# Mutating a nanobody against a gamma-glutamylcyclotransferase family protein

The target was a gamma-glutamylcyclotransferase family protein from Rubinisphaera.

Target sequence: MADATTEYLFVYGTLKRGFCREIALSGQHFVAEVATQPEFHLVDCGSYPGLMRQQPGRSIRGELFAIQPRLWNKLDKIEGTDIGLYRRIPVQLLAPYDNLVVQTYEYLGNPASLRDCGDCWTKQKSG

Starting nanobody (each chain numbered sequentially): DVQLQASGGGSVQAGGSLRLSCVASQNISGFPRLGWYRQVPGSQRERVALILGDFIDYAGSVEGRFTISRDNAKNSIYLQMNNLKPEDSAVYYCRAANEGSYWGQGTQVTVSS

Predicted complex (target, then binder):
């Protein structure tokens, strides 16, 4: 909406600072290292992770960014939302970032053969 | 167990200015989230201005007219409100959050046309 100048994104994989797609967030504001409420699990998709809802779930560690709303179109393309690889969802974070309106990308692939990454994805590509 | 005391509200004519203050009972330098919110009767409390670490975010309706700031030495949060409009009339609440969330008691701002 034209009234909003900032929206919030939780990232947990290749978009994180120091990870292979970090430049997609170039010029946006890193706020903090954060974690989700315990309603997810994280699967290893090879070169990128997938966040998926799970009950009971775990808190997933990641990063909170303040972004310009127009960036969503670029991020959606990177995440393949038009082909159903990921979809944007709201996510609840732990305090003190609870009750902040935050979105993230939920993996929509089949998890059946994929390994659990625990609470944090750490596969960093060297520069 | 942090208490916040809000003050500085009052009545002004449209175009006027007010400065709201919020004093915390302890050092706010460790608070990663500070803000001002407002509420009119019958509506949900809405965010006005937010400090998240180094980042400051304003509601679109107040951007350019309101300025949030902090003074860690005085354990205080401020909201400078310029060019006030009748639509800005509300009870204004300060908030500080770390692992807990703490709210001030509110201060009334009334802007007449």
């Amino acid at each position: 909406m034209a009234d909003a100048t900032t929206e919030y994104l939780f990232v947990y994989g290749t978009l994180k600072r120091g990870f292979c797609r970090e430049i997609a967030l170039s010029g946006q504001h890193f706020v903090a290292e954060v974690a989700t409420q315990p309603e997810f699990h994280l699967v290893d998709c090879g070169s990128y992770p997938g966040l998926m809802r799970q009950q009971p779930g775990r808190s997933i560690r990641g990063e909170l960014f303040a972004i310009q709303p127009r960036l969503w179109n670029k991020l959606d393309k990177i995440e393949g939302t038009d082909i159903g690889l990921y979809r944007r969802i709201p996510v609840q974070l732990l305090a003190p970032y609870d009750n902040l309106v935050v979105q993230t990308y939920e993996y929509l692939g089949n998890p059946a053969s994929l390994r659990d990454c625990g609470d944090c994805w750490t596969k960093q590509k060297s520069g | 167990d942090v208490q916040l005391q809000a003050s500085g509200g009052g009545s002004v004519q449209a175009g006027g200015s007010l400065r709201l203050s919020c004093v915390a009972s302890q050092n706010i330098s460790g608070f990663p989230r500070l803000g001002w919110y407002r509420q009119v009767p019958g509506s949900q409390r809405e965010r006005v201005a937010l400090i998240l670490g180094d980042f400051i975010d304003y509601a679109g309706s107040v951007e350019g007219r309101f300025t949030i700031s902090r003074d860690n030495a005085k354990n205080s949060i401020y909201l400078q409100m310029n060019n006030l409009k009748p639509e800005d009339s509300a009870v204004y609440y300060c908030r500080a959050a770390n692992e807990g969330s703490y709210w001030g008691q509110g201060t009334q701002v009334t802007v007449s046309s």

Every structure and every effect on binding described here was predicted by computer, and none was measured.

## Design 1: G to N at position 53, A to V at 59, R to L at 95

Together, these nanobody mutations were predicted to weaken binding. G53 and A59 in CDR2 had made no stable contact, and R95 in CDR3 had only grazed the target's D98. The variant could not be placed reliably, and the old contacts did not explain why. The starting sequence was kept.

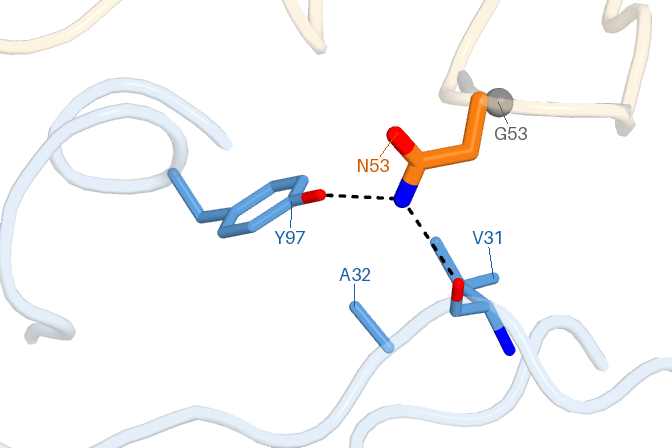
G to N at position 53 near the target's V31, A32 and Y97, with the old side chain gray, the new one orange and target residues blue. Throughout, dashed lines are the polar contacts of just the one model drawn; only those that persist from model to model count as bonds in the text.

## Design 2: R to N at position 33, G to N at 53

This pair was predicted to strengthen binding greatly, and became the best design so far. In CDR1, R33 had packed against the target's P96 and hydrogen-bonded to the backbone of P96 and D98. N33 kept the P96 bond and added one to the target's N99. Where glycine had offered no side chain, N53 bonded to the target's Y97 and V31 backbone.

The binder's Y37 and R95 also gained bonds to N99, while its L52 traded the target's Y97 for L100. Asparagine's compact amide both donates and accepts hydrogen bonds, which may suit these sites, though neither mutation was tested alone.

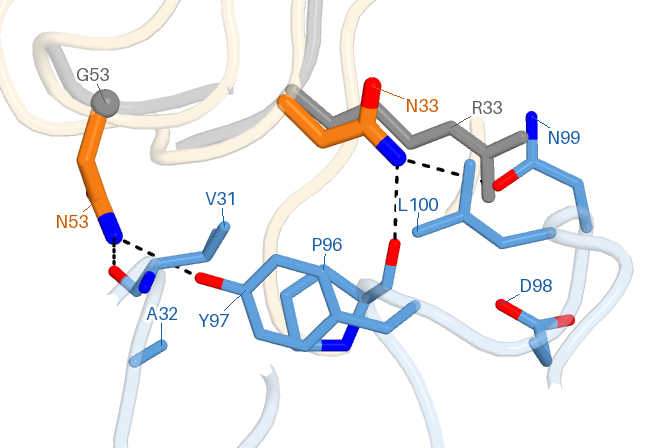
R to N at position 33 and G to N at 53, with the target's V31, A32 and P96 through L100.

## Design 3: N to Y at position 53, Y to H at 58, A to R at 97

The combination was predicted to be strongly deleterious and was dropped. Y53 still bonded to the target's Y97 and leaned on A32, but lost the V31 backbone bond. Position 58 in CDR2 made no lasting contact either way. In CDR3, A97 had brushed the target's P96, whereas R97 packed against it and formed a salt bridge with D98. Meanwhile, the binder's R95 lost its own bridge to D98 and its hold on N99, so the new bridge may merely have displaced an old one.

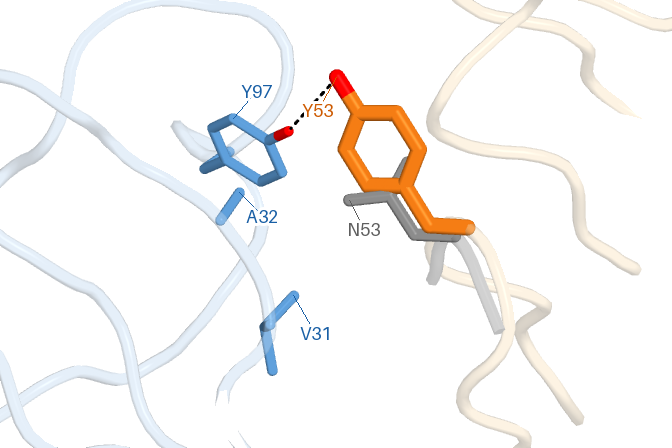
N to Y at position 53, with the target's V31, A32 and Y97.

## Design 4: E to R at position 99

This CDR3 charge reversal was predicted to be neutral. Both side chains only skimmed the target's A95, which suggested that charge mattered little at this edge of the interface. Design 2 remained the best design so far.

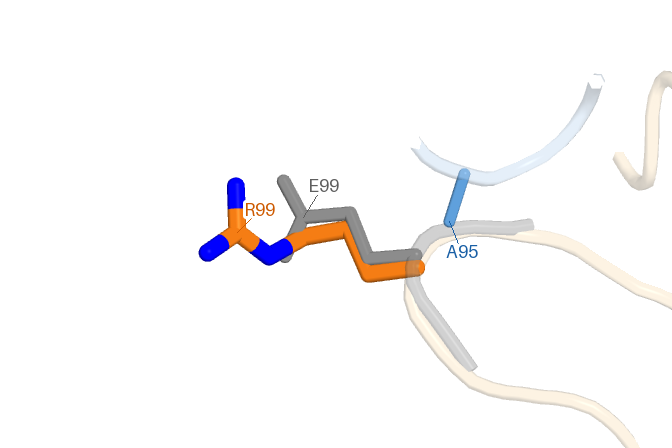
E to R at position 99 beside the target's A95.

## Design 5: N to Y at position 53, D to E at 54

Predicted binding weakened sharply with these CDR2 mutations, and both were discarded. N53 had bonded to the target's V31 backbone and Y97, and D54 to its H29. No dependable pose emerged for the variant. Both replacements were longer, and may have overshot partners that short side chains reached comfortably.

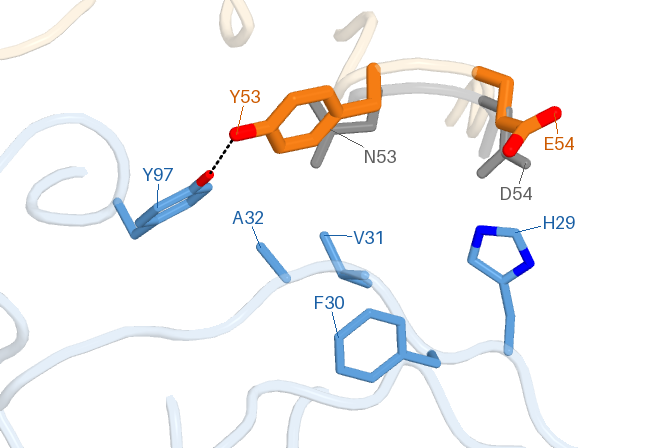
N to Y at position 53 and D to E at 54, with the target's H29, F30, V31, A32 and Y97.

## Design 6: L to G at position 50, L to Y at 52

These CDR2 changes were predicted to weaken binding greatly and were not kept. L50 had lightly touched the target's Y8 and L100, while L52 had nestled against Y8, V31 and L100. The new pose was uncertain. Tyrosine might have crowded this hydrophobic patch, or glycine might have removed support beside it.

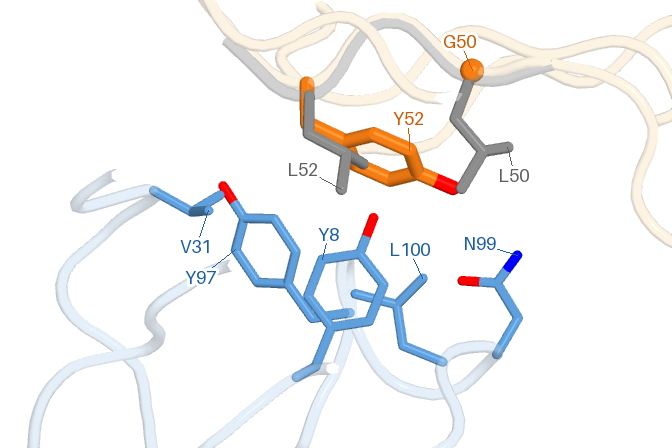
L to Y at position 52 and L to G at 50, overlaid on the earlier pose with the target's Y8, V31, Y97, N99 and L100.

## Design 7: D to Y at position 54

On its own, this mutation was predicted to be highly deleterious. D54 had hydrogen-bonded to the target's H29, but Y54 found no stable partner. Although the binder's A97 settled against P96, its N33, Y37 and R95 all lost their bonds to the target's N99. The short carboxylate seemed to help position the whole nanobody, and it was retained.

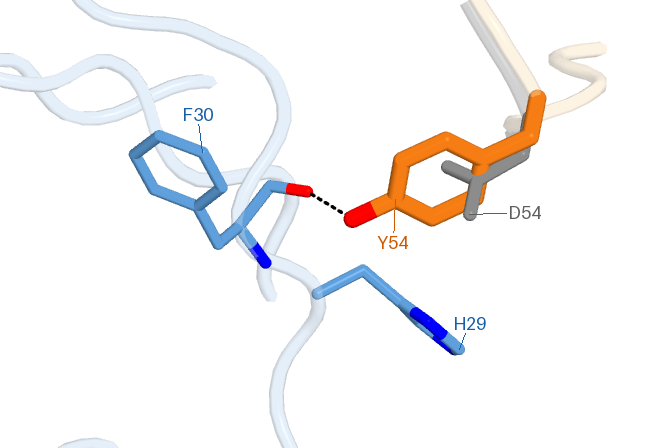
D to Y at position 54, with the target's H29 and F30.

## Design 8: F to L at position 55, R to A at 95

A large weakening of binding was predicted, so design 2 stayed in place. F55 in CDR2 had rested against the target's T6, H29 and A66. R95 had formed a salt bridge with D98 and both bonded to and packed against N99. The variant had no trustworthy pose, perhaps because the smaller side chains covered too little surface.

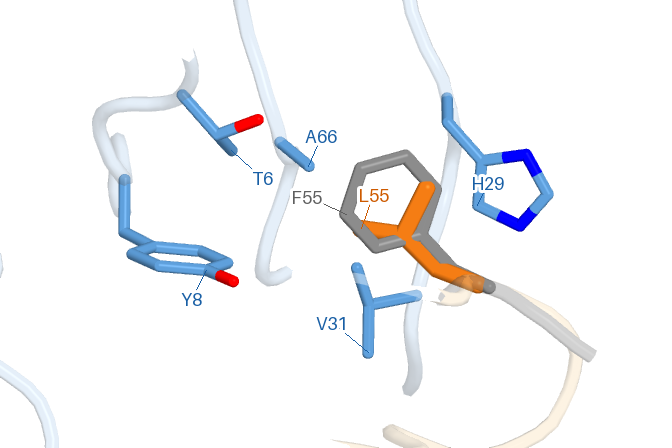
F to L at position 55, superimposed on the earlier pose with the target's T6, Y8, H29, V31 and A66.

## Design 9: L to N at position 52, F to E at 55

This pair was predicted to be severely deleterious and was set aside. L52 had covered the target's Y8, V31 and L100, and F55 its T6, H29 and A66. The variant could not be positioned with confidence. Burying an amide or a charge against largely nonpolar surfaces is costly, which could account for the result.

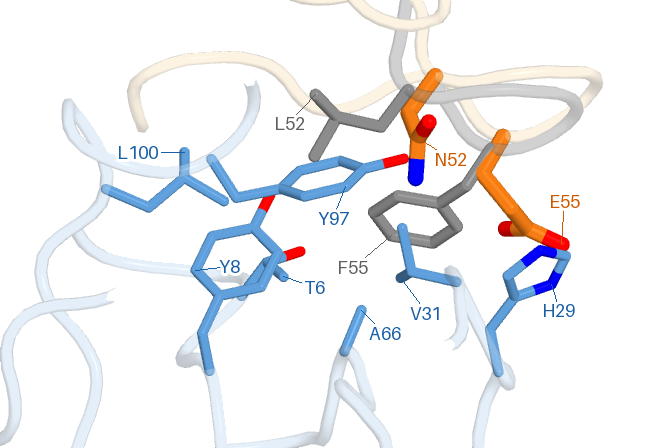
L to N at position 52 and F to E at 55, laid over the earlier pose with the target's T6, Y8, H29, V31, A66, Y97 and L100.

## Design 10: R to H at position 95

This mutation was predicted to be beneficial, giving a new best design so far. H95 gave up arginine's salt bridge to the target's D98 and hydrogen bond to N99, but still packed against N99. Elsewhere, the binder's framework R47 bonded to the T6 backbone, and its A97 packed against the target's P96. The salt bridge was apparently dispensable, and a more compact side chain may have let the surfaces fit better.

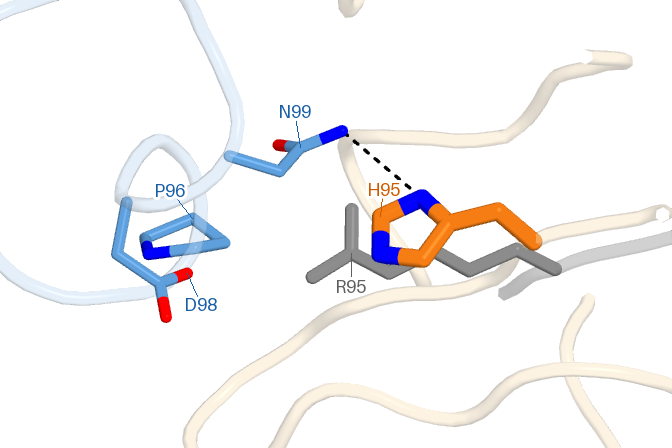
R to H at position 95, with the target's P96, D98 and N99.

## Design 11: F to S at position 55, D to G at 57, H to Y at 95

Binding was predicted to weaken drastically, and none of these mutations was carried forward. The design removed the F55 ring from the target's T6, H29 and A66. It also removed the side chain of D57 in CDR2, which had touched T6 and bonded to Y8, and enlarged the residue facing N99. Without a reliable pose, the loss could not be assigned to any one change.

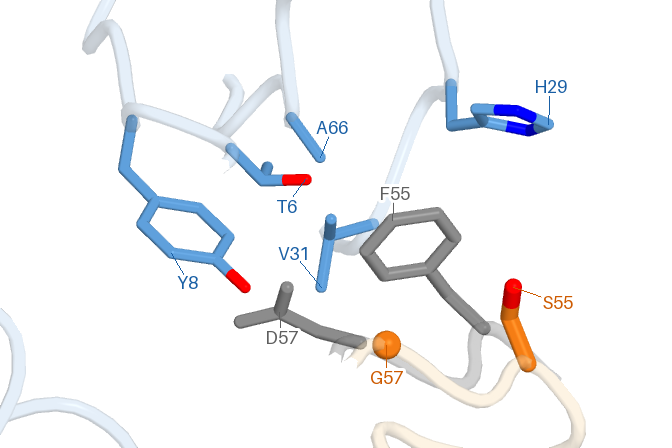
F to S at position 55 and D to G at 57, overlaid on the earlier pose with the target's T6, Y8, H29, V31 and A66.

## Design 12: F to Y at position 55, D to H at 57

The pair was predicted to be strongly deleterious and was dropped. Y55 kept phenylalanine's contacts, reached the target's D3 and bonded to T6. H57 preserved aspartate's T6 contact and Y8 bond, and also packed against Y8. However, the binder's R47 lost the T6 backbone, and its L52 lost V31. The bulkier residues may have gained local contacts at their neighbors' expense.

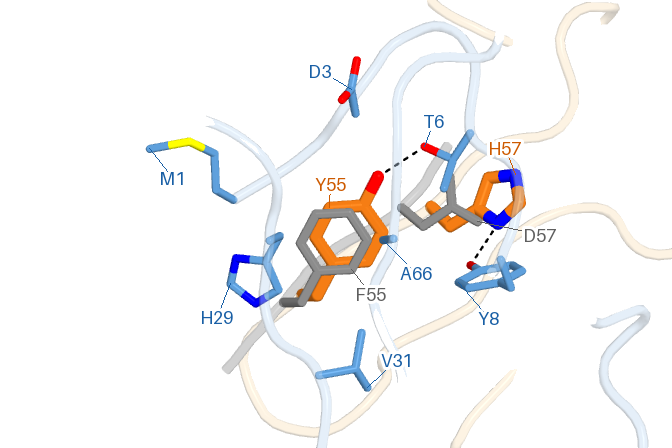
F to Y at position 55 and D to H at 57, with the target's M1, D3, T6, Y8, H29, V31 and A66.

## Design 13: L to Y at position 52, H to N at 95, S to P at 101

These mutations were predicted to weaken binding substantially, leaving design 10 ahead. L52 had packed against the target's Y8, V31 and Y97, and H95 against N99, while S101 in CDR3 had grazed D98. As in design 6, a variant carrying Y52 had no clear pose. Crowding was again plausible, but proline could also have distorted CDR3.

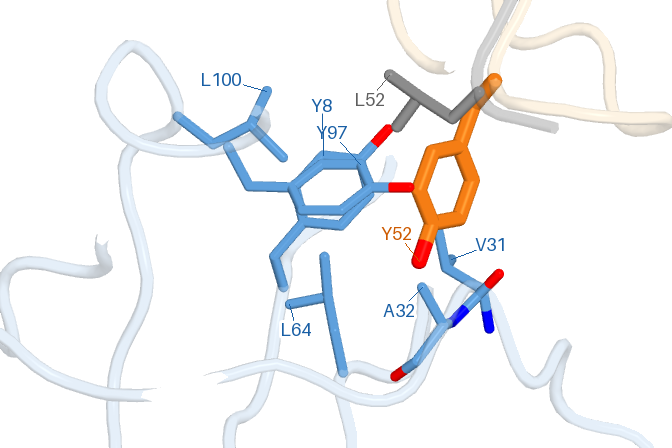
L to Y at position 52, placed on the earlier pose with the target's Y8, V31, A32, L64, Y97 and L100.

## Design 14: L to S at position 52, A to Q at 59

The predicted effect was severely deleterious, and both mutations were discarded. No convincing pose was found. Because A59 had only brushed the target's T5, the likelier cause was serine, which is too small and polar to replace leucine against Y8, V31 and Y97.

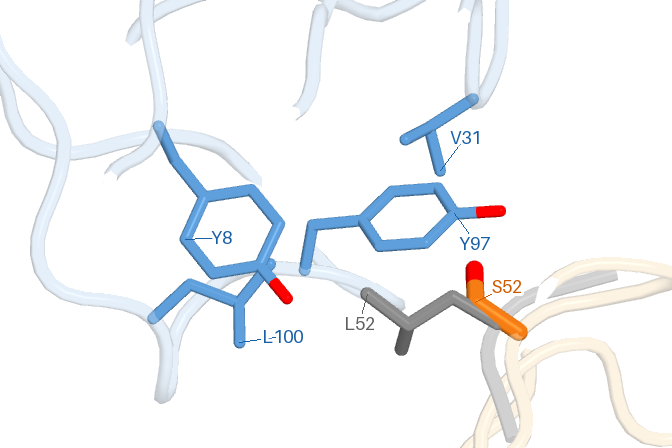
L to S at position 52, superimposed on the earlier pose with the target's Y8, V31, Y97 and L100.

## Design 15: P to A at position 32, N to L at 33, D to E at 57

This design was predicted to weaken binding greatly and was not kept. In CDR1, A32 touched the target's P96 as proline had. L33 packed against Y97 and L100, but could not reproduce asparagine's bonds to N99 and the P96 backbone. E57 kept the T6 contact and Y8 bond, and added packing against Y8.

The binder's S101 gained a bond to N99, but Y37 and H95 lost their contacts there, and F55 slipped off T6. Disruption of the polar network around the target's N99 was a plausible cause.

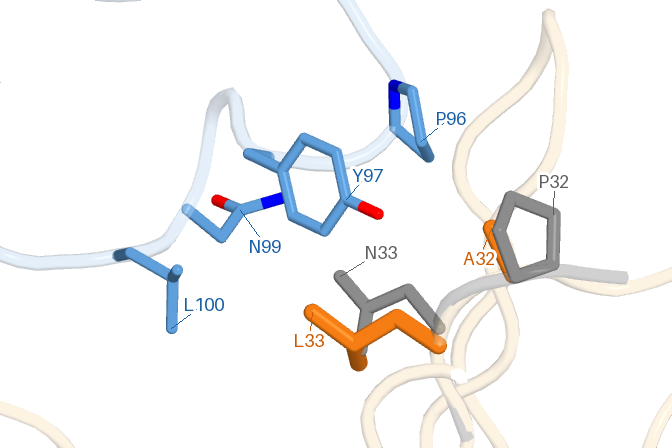
N to L at position 33 and P to A at 32, with the target's P96, Y97, N99 and L100.

## Design 16: A to V at position 59, H to L at 95, E to R at 99

Together these were predicted to strengthen binding, and all were adopted into the best design so far. Their own contacts hardly changed: L95 packed against the target's N99, while V59 and R99 still only grazed T5 and A95. The gains lay elsewhere, as the binder's Y37 bonded to the N99 backbone and its S101 to D98.

No single mutation could be credited, although R99 alone had been predicted to be neutral earlier. V59 and L95 had also appeared in design 1, beside R33, so their value probably depended on the surrounding sequence.

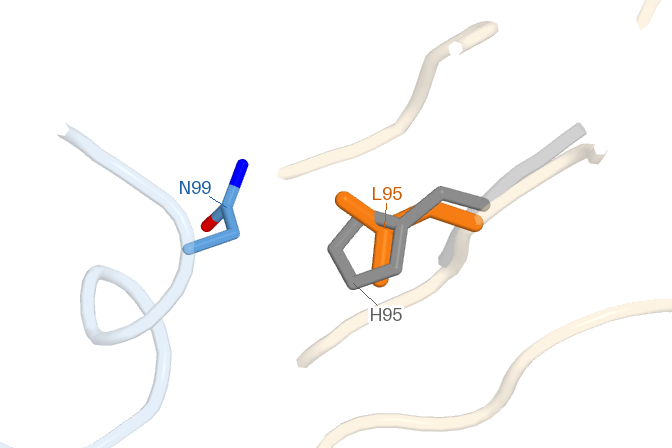
H to L at position 95 beside the target's N99.

## Design 17: P to L at position 32, G to W at 100

These mutations were predicted to be deleterious and were dropped. L32 still packed against the target's P96, and W100 in CDR3, like glycine, only skimmed A95. The binder's N33 gained packing against P96 and S101 bonded to N99, but N33 and Y37 lost bonds to N99, and N53 lost its bond to Y97. The added bulk may have nudged the loops out of alignment.

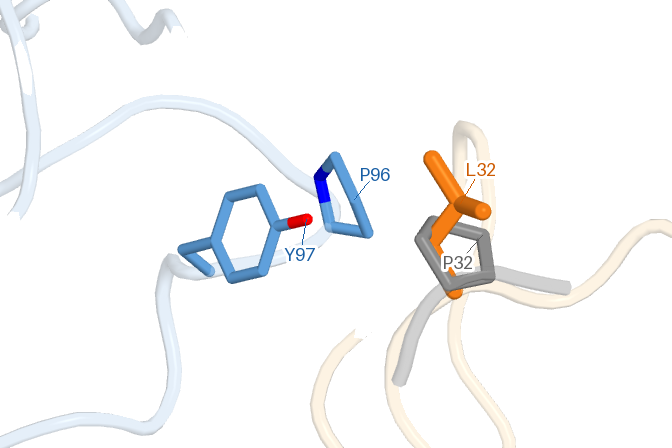
P to L at position 32, with the target's P96 and Y97.

## Design 18: N to D at position 53

This single mutation was predicted to weaken binding sharply, so N53 was retained. Asparagine had bonded to the target's V31 backbone and Y97, whereas the variant had no reliable pose. Aspartate is almost the same shape, but is charged and cannot donate a hydrogen bond. The site therefore seemed to need a short, neutral donor.

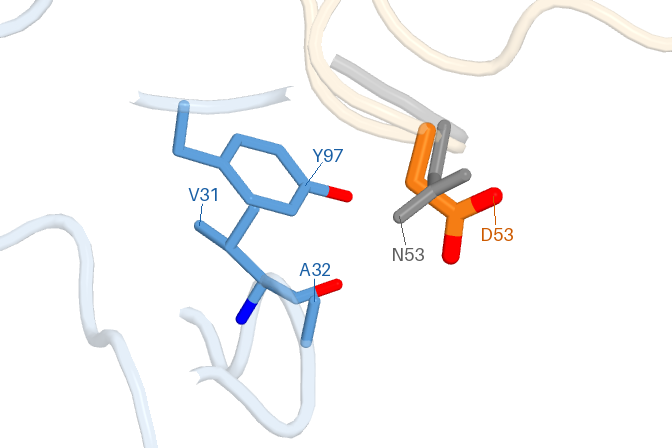
N to D at position 53, overlaid on the earlier pose with the target's V31, A32 and Y97.

## The final design and what the target wants

Design 16 was the best overall, with a confidently modelled interface and far stronger predicted binding than the start. It carried the new residues N33, N53, V59, L95 and R99.

Final sequence: DVQLQASGGGSVQAGGSLRLSCVASQNISGFPNLGWYRQVPGSQRERVALILNDFIDYVGSVEGRFTISRDNAKNSIYLQMNNLKPEDSAVYYCLAANRGSYWGQGTQVTVSS

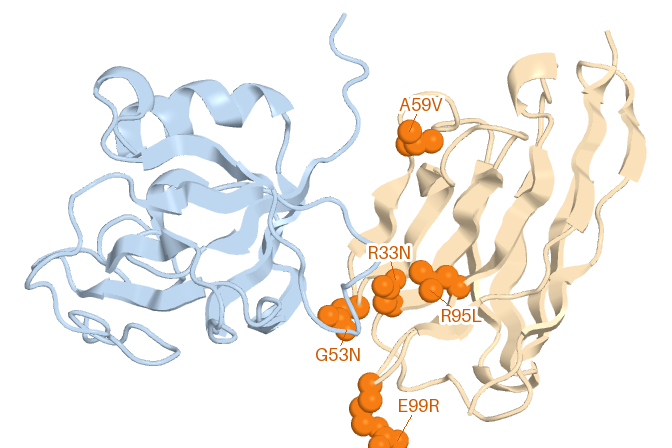
The final complex, with the target pale blue, the nanobody pale orange and side chains that differ from the start as orange spheres.

Against the target's strands, the predictions favored a hydrophobic center in CDR2: L52 on Y8, V31 and the nearby Y97 and L100, and F55 on T6, H29 and A66. Short polar residues surrounded it, with N53 bonding to the V31 backbone and Y97, D54 to H29, and D57 to Y8. The framework's R47 and G60 held the target's T6 and T5.

At the target's loop from P96 to N99, the predictions favored hydrogen bonds from the binder's N33, Y37 and S101, with packing from P32, A97 and a medium-sized residue at 95. A salt bridge to D98 was not required, and binder position 99 tolerated either charge.

The predictions argued most directly against aspartate at 53 and tyrosine at 54, each tested alone. Every design that replaced L52 or F55 also fared much worse, though always alongside other mutations. Overall, they favored preserving the hydrophobic center and the bonds to the target's N99 over adding bulk for extra contacts.